How does a small protein grip a surface where oily side chains, charges and loop backbone lie side by side? It has to cover the nonpolar patches without leaving polar groups cut off from both water and a partner. That is the problem posed by this site on DNA polymerase III subunit chi from Halioxenophilus.

The target sequence: MTQVDFYVLSAASIEARLGFAARLGEKILNGRHQLVIATPNADLGQQLSEQLWHLRPDAFIAHSLVDETSQQNDPVLVCQTTPPAHCHDVLINLTDTLLEHCFSRFNRVVEIVVQEPSILAQTREAYQFYKARSYPIRTHRLDV

The starting design, an 87-residue minibinder: MSKSSSRYFDYPPETRLRLAKHAAKDEEFFGRFLYFLAANRGPKGAIELADELAKLAEKQGDKEGAERIRKYVEKYKDEIEALEKEQ

In silico complex, binder last:
Amino acid sequence: MTQVDFYVLSAASIEARLGFAARLGEKILNGRHQLVIATPNADLGQQLSEQLWHLRPDAFIAHSLVDETSQQNDPVLVCQTTPPAHCHDVLINLTDTLLEHCFSRFNRVVEIVVQEPSILAQTREAYQFYKARSYPIRTHRLDV
Amino acid sequence: MSKSSSRYFDYPPETRLRLAKHAAKDEEFFGRFLYFLAANRGPKGAIELADELAKLAEKQGDKEGAERIRKYVEKYKDEIEALEKEQ
């Protein structure tokens, strides 16, 4: 059953949300997991890719920007639509939807909350959705 | 110099090449890549690995990628090889 993790940040910007996703992504990869990060649009996907390239001087993190039909097996895949069908380990959801048709394929789904009103509203709805369906939820509150 | 947690050397050769080609889009970024290789495989090892990546690019039909890698290796070669003298 999918494990749901909410990371609640004190930061309020979309840039801080992307930066945290990149840093969390590195930690997930150090655990030998495969990661999909879903972004709301291609521009934010490119911004996330830039942060992954420059995360640390010695962090050469293999990632690809992909669509649903992709056969890429990089440890990090960045998409704006339904993730590739072969991916079922970790999903970081940065979109404005719940990815209702695919999130349950994943062992773990991550929601990242920043103190930006529209993201707060979206992630509150996501929390109620997962809770109403009895998914296990962990909440991490961070001063970042 | 750091004991890297990077998974780069665990990647398949074609993935390692794709990362090297991305680094070769910018001279300064490729310099960082060469210093990373040198920290993990020594200065001579870094040059050898980068040359092998250029050969792999050429084998796959990417002559422009191979030429960019070789160009930047040549620009940094003296600097990287000088690291041997500080051992």

Every structure, gain, loss and tie described here is a computed estimate, not a measurement. Swaps are always in the binder, and each variant is built on and compared with the best design so far, called the reference.

What is the impact of Y8H on binding strength?

Result: Predicted strength decreases. Y8, in helix 1, only grazes target F60, yet with histidine the binder cannot be placed reliably. So light a contact does not explain the loss.

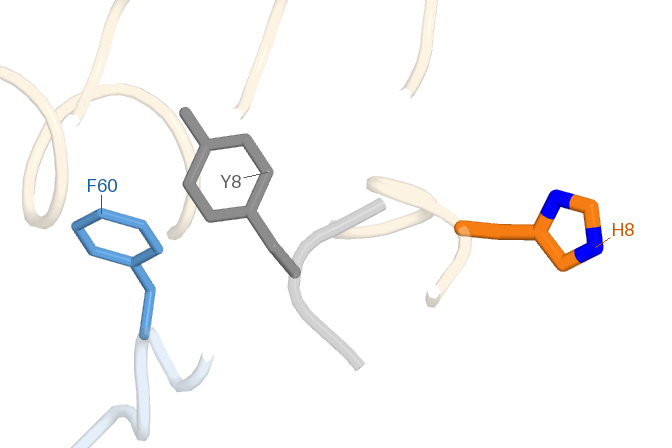
Y8H beside target F60, with the old side chain gray, the new one orange and target residues blue. The close-ups each come from a single predicted structure, whose polar contacts are dashed; only those that persist from model to model count as bonds in the text.

Does T15F improve recognition of the target?

Result: No, predicted recognition worsens sharply. T15, in helix 2, brushes target A62 and D74. The variant has no dependable binding position, perhaps because a phenyl ring needs more room than threonine leaves.

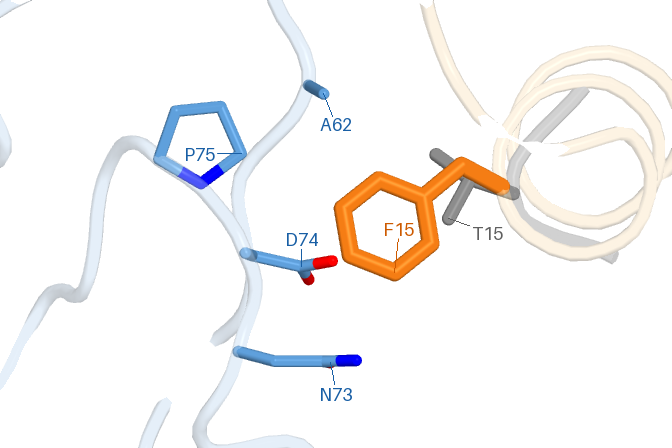
T15F with target A62, N73, D74 and P75.

Does the S6I/Y11I/H22F/F29Q variant retain less affinity than the reference?

Result: Yes, far less is predicted. In the reference, S6 skims target D58 and F60, Y11 hydrogen-bonds to the backbone of target A62, H22 rests on target W53, and F29 covers target H54 and F60. The variant's placement is uncertain, and no single swap can be blamed.

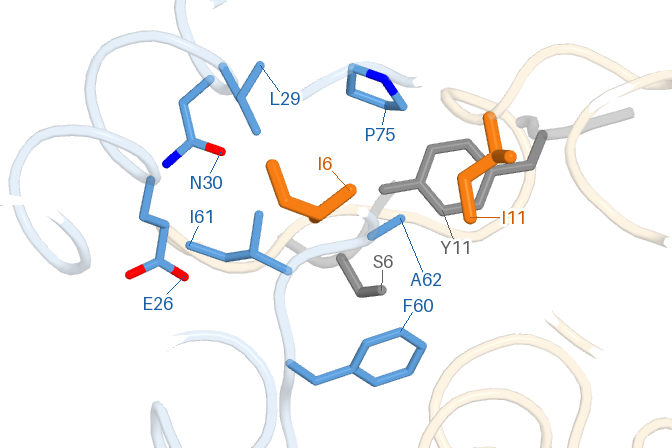
Y11I and S6I near target L29, F60, A62 and P75.

Can S2P be regarded as beneficial for engaging the target?

Result: No, it is predicted to be inconsequential. Loop residue S2 scarcely reaches target D58, and proline makes no lasting contact, so little seems at stake. The starting design remains the reference.

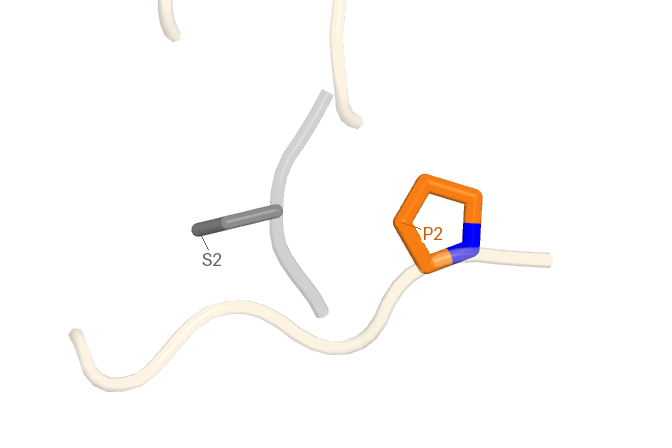
S2P, with no target residue close enough to draw.

How does R7Y affect binding strength?

Result: Predicted strength increases. R7, in helix 1, hydrogen-bonds to the backbone of target L29 but sits near the positive target R32. Y7 lies against target L29 and P75 and hydrogen-bonds to the backbone of target F60 and A62, while binder R32 gains a bond to the backbone of target R56. Trading repulsion for packing probably helps. R7Y is carried forward.

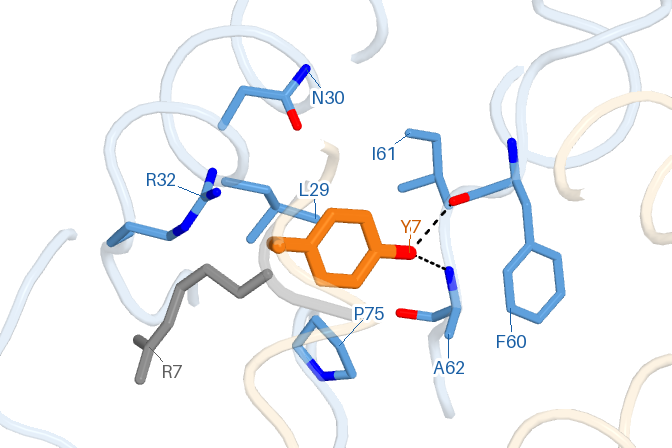
R7Y among target L29, R32, F60, A62 and P75.

Does F29R confer better recognition?

Result: No, modelled recognition worsens. F29, in helix 3, lies against target W53 and H54. Arginine touches and hydrogen-bonds to the histidine but leaves the tryptophan, and binder R32 loses its backbone bond. The new bond apparently does not cover those losses.

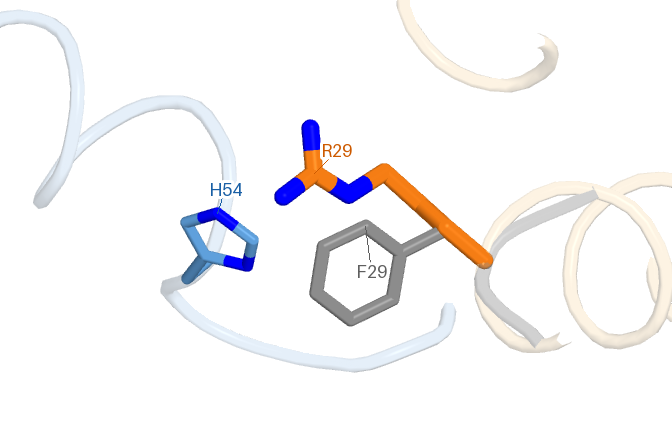
F29R beside target H54.

Does the S5W variant hold less affinity than the reference?

Result: Yes, its computed affinity is much lower. Neither serine nor tryptophan at this loop position touches the target steadily, so the contacts offer no explanation.

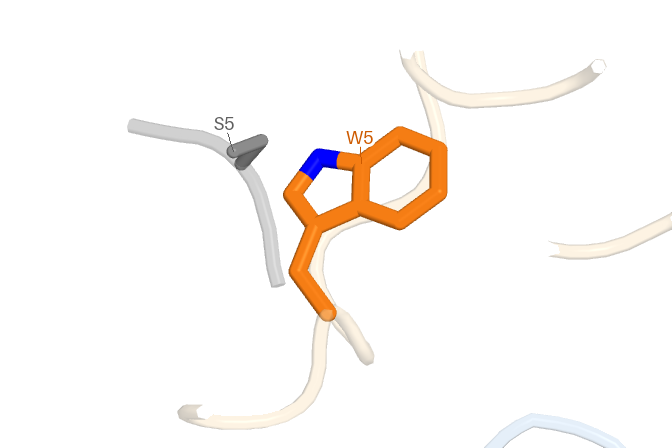
S5W, with no target residue within drawing range.

Is R32L beneficial for engagement?

Result: No, it is predicted to be detrimental. Binder R32, in helix 3, leans on target P57 and hydrogen-bonds to the backbone of target R56. Leucine's side chain cannot form that bond and only brushes target P57 and F60, which may explain the cost.

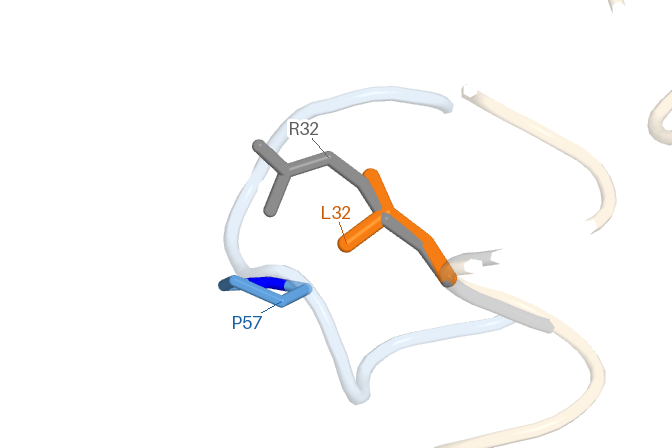
Binder R32L beside target P57.

What does L19Q do to binding strength?

Result: Predicted strength falls steeply. L19, in helix 2, nestles among target F60, A62, D74 and P75, and with glutamine no convincing complex emerges. A polar amide is probably a poor fit for this largely nonpolar patch.

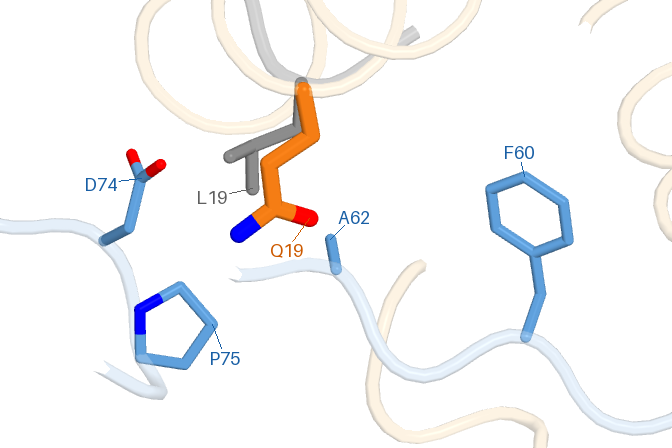
L19Q with target F60, A62, D74 and P75.

Does R32Y sharpen recognition?

Result: No, predicted recognition is far worse. Tyrosine still meets target P57, but the bond to the backbone of target R56 disappears, and binder F29 comes off target H54. As with leucine, a nonpolar contact seems unable to replace what arginine offers.

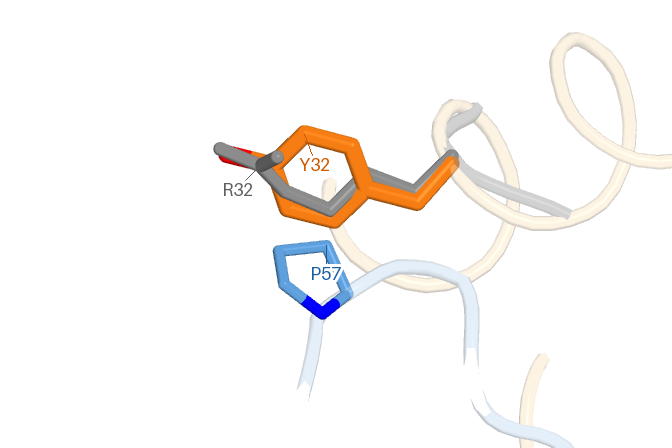
Binder R32Y beside target P57.

Does the F29M variant keep less affinity than the reference?

Result: Yes, it is expected to keep far less. The phenyl ring rests on target W53 and H54, whereas the methionine variant finds no reliable placement. A flexible thioether may match those rings less well.

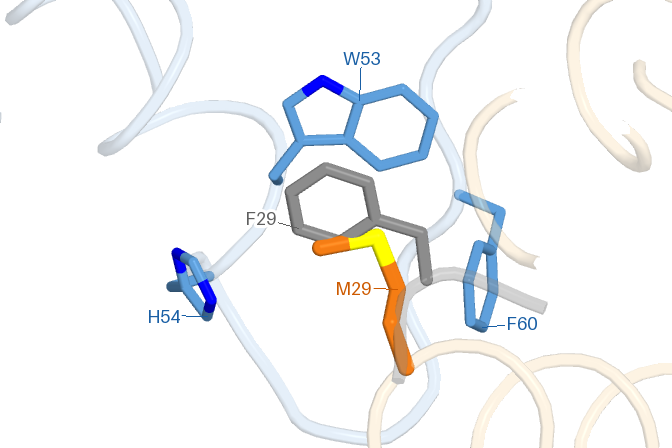
F29M with target W53, H54 and F60.

Can D10W be counted as a benefit to engagement?

Result: Yes, the predicted benefit is large. D10, in helix 1, forms a salt bridge with target R32, while tryptophan spreads across target L29, R32, H33 and P75. The binder shifts, gaining hydrogen bonds from Y7 to target E26 and from S5 to the backbone of target D58. Some packing goes, as does binder R32's backbone bond. Broad coverage and the new fit plausibly outweigh the charge pair. D10W joins the reference.

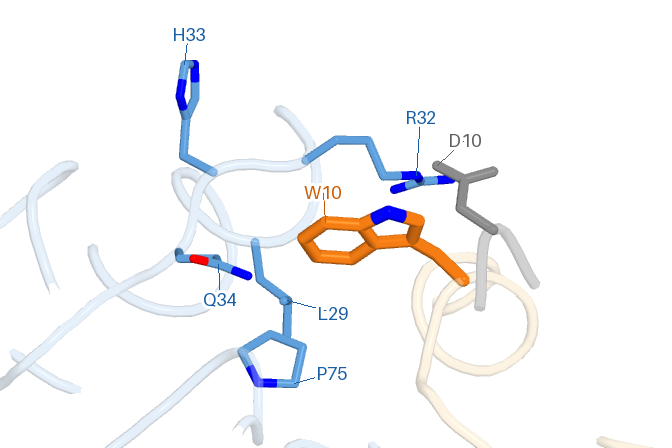
D10W with target L29, R32, H33 and P75.

What impact does H22Y have on binding strength?

Result: Computed strength drops greatly. H22, in helix 2, sits against target W53, and with tyrosine the binding position becomes uncertain. The larger ring may crowd this spot.

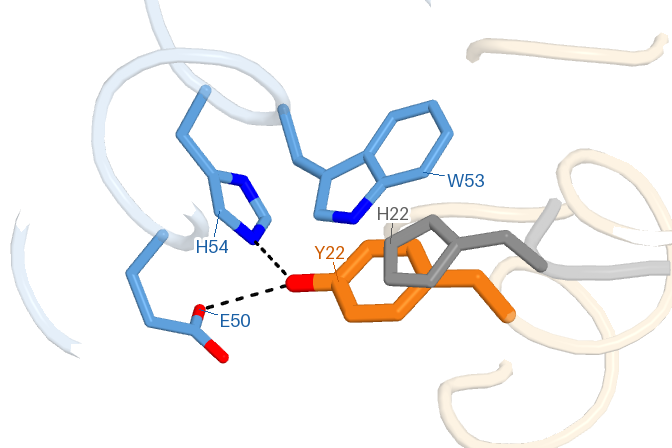
H22Y near target E50, W53 and H54.

Does S5A/H22K/F29R/F36V improve recognition?

Result: Yes, predicted recognition improves. R29 lies along target W53 and P57 and hydrogen-bonds to the backbone of target W53, P57 and A59, a natural role for arginine's several donors. K22 keeps the contact with target W53, now joined by binder A23. V36 meets target D58 as well as F60, while A5 gives up serine's backbone bond.

Recall that F29R alone hurt an earlier reference. Its changed surroundings may let arginine reach the target loop, but no one swap can take the credit. All four are carried forward.

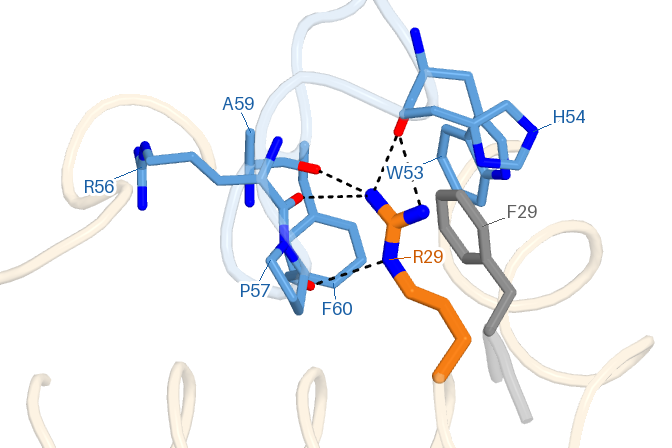
F29R with target W53, P57, A59 and F60.

Does the Y8E/T15A/R29H/F33V variant retain less affinity than the reference?

Result: Yes, its modelled affinity is far lower. Y8 and T15 have little contact to lose, but R29 supplies the backbone bonds and F33 presses on target F60. The variant cannot be placed with confidence. Shortening those last two side chains is a plausible cause, though the swaps cannot be separated.

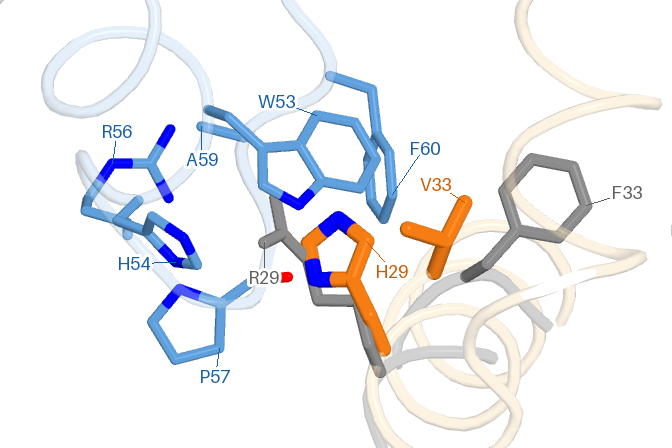
R29H and F33V with target W53, P57, A59 and F60.

Is V36D good for engagement?

Result: No, it is predicted to be highly detrimental. V36, in helix 3, touches target D58 and F60. Aspartate leaves the ring and brings a negative charge beside target D58, which loses its salt bridge with binder R32. Repulsion is the likely reason.

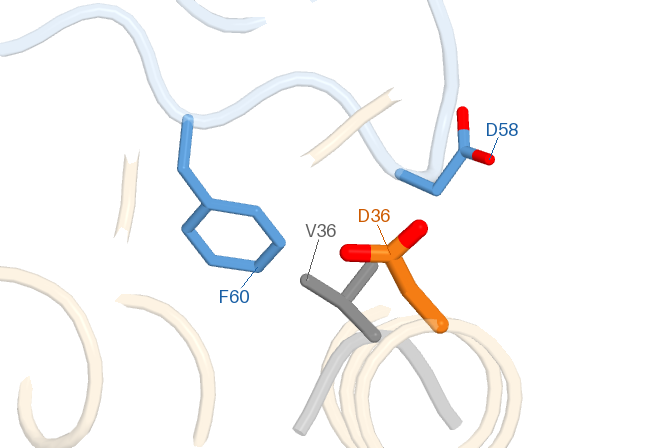
V36D with target D58 and F60.

How does R18D change binding strength?

Result: Predicted strength decreases. R18, in helix 2, forms a salt bridge with target D74, while aspartate has no stable partner. Binder Y11 gains contact with target L29, apparently too little to replace the charge pair.

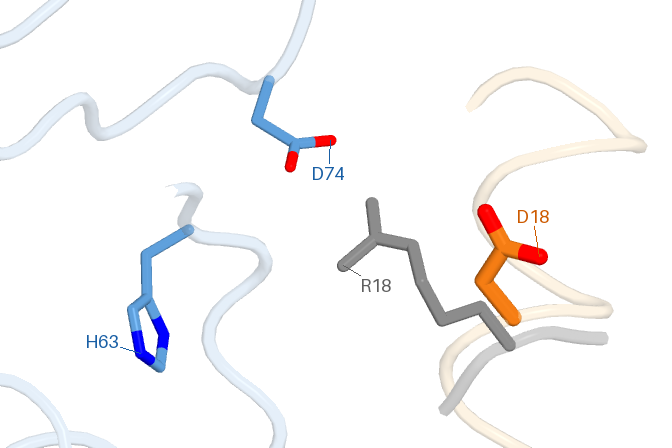
R18D near target H63 and D74.

Does Y7R/W10D/K22H/V36F confer improved recognition?

Result: No, computed recognition worsens greatly. These swaps restore four starting residues, and the binder shifts. D10 regains its salt bridge with target R32, H22 hydrogen-bonds to target W53, and F36 keeps valine's partners. However, R7 again faces a like charge, the aromatic packing of Y7 and W10 is gone, and R29 loses its bonds to target P57 and A59. This supports the idea that R29 depends on its surroundings.

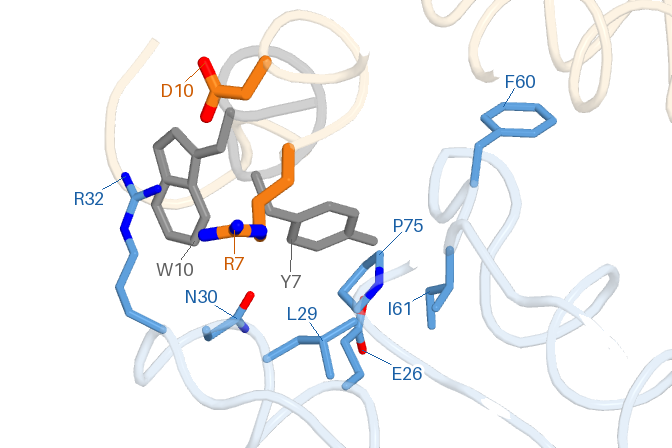
Y7R and W10D with target E26, L29, N30, R32 and F60.

The best design overall carries S5A/R7Y/D10W/H22K/F29R/F36V. It is predicted to bind far better than the start, with a confidently modelled interface.

Its sequence: MSKSASYYFWYPPETRLRLAKKAAKDEERFGRFLYVLAANRGPKGAIELADELAKLAEKQGDKEGAERIRKYVEKYKDEIEALEKEQ

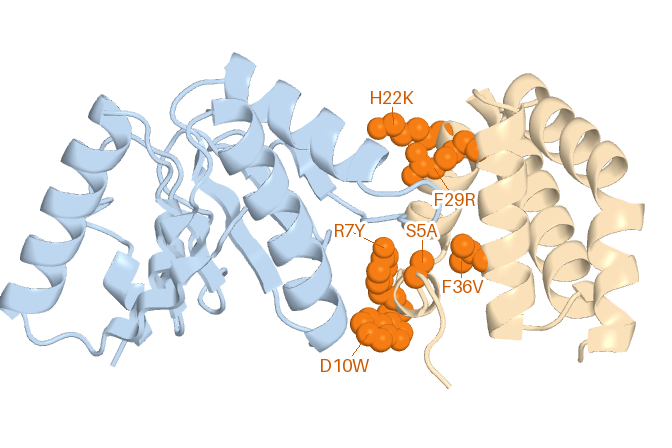
The whole final complex, with the target pale blue, the binder pale orange and side chains that differ from the start as orange spheres.

So what does this target want? The predictions favor aromatic side chains on helix 1: tyrosine at 7, which packs widely and hydrogen-bonds to target E26 and the backbone of target F60, and tryptophan at 10, lying on target N30 and R32. Nearby, Y11 bonds to the target backbone. Nonpolar L19, F33 and V36 surround target F60, while K22 and A23 rest on target W53. Arginines at 18 and 32 pair with target D74 and D58, respectively. Arginine at 29 grips the target backbone, but is favored only in company with other swaps.

The predictions argue against a positive charge at 7, acids at 18 or 36, a polar amide at 19, leucine or tyrosine at 32, methionine at 29, and bulky rings at 5, 15 or 22. Even lightly engaged positions, such as 5 and 8, should not be assumed free to change.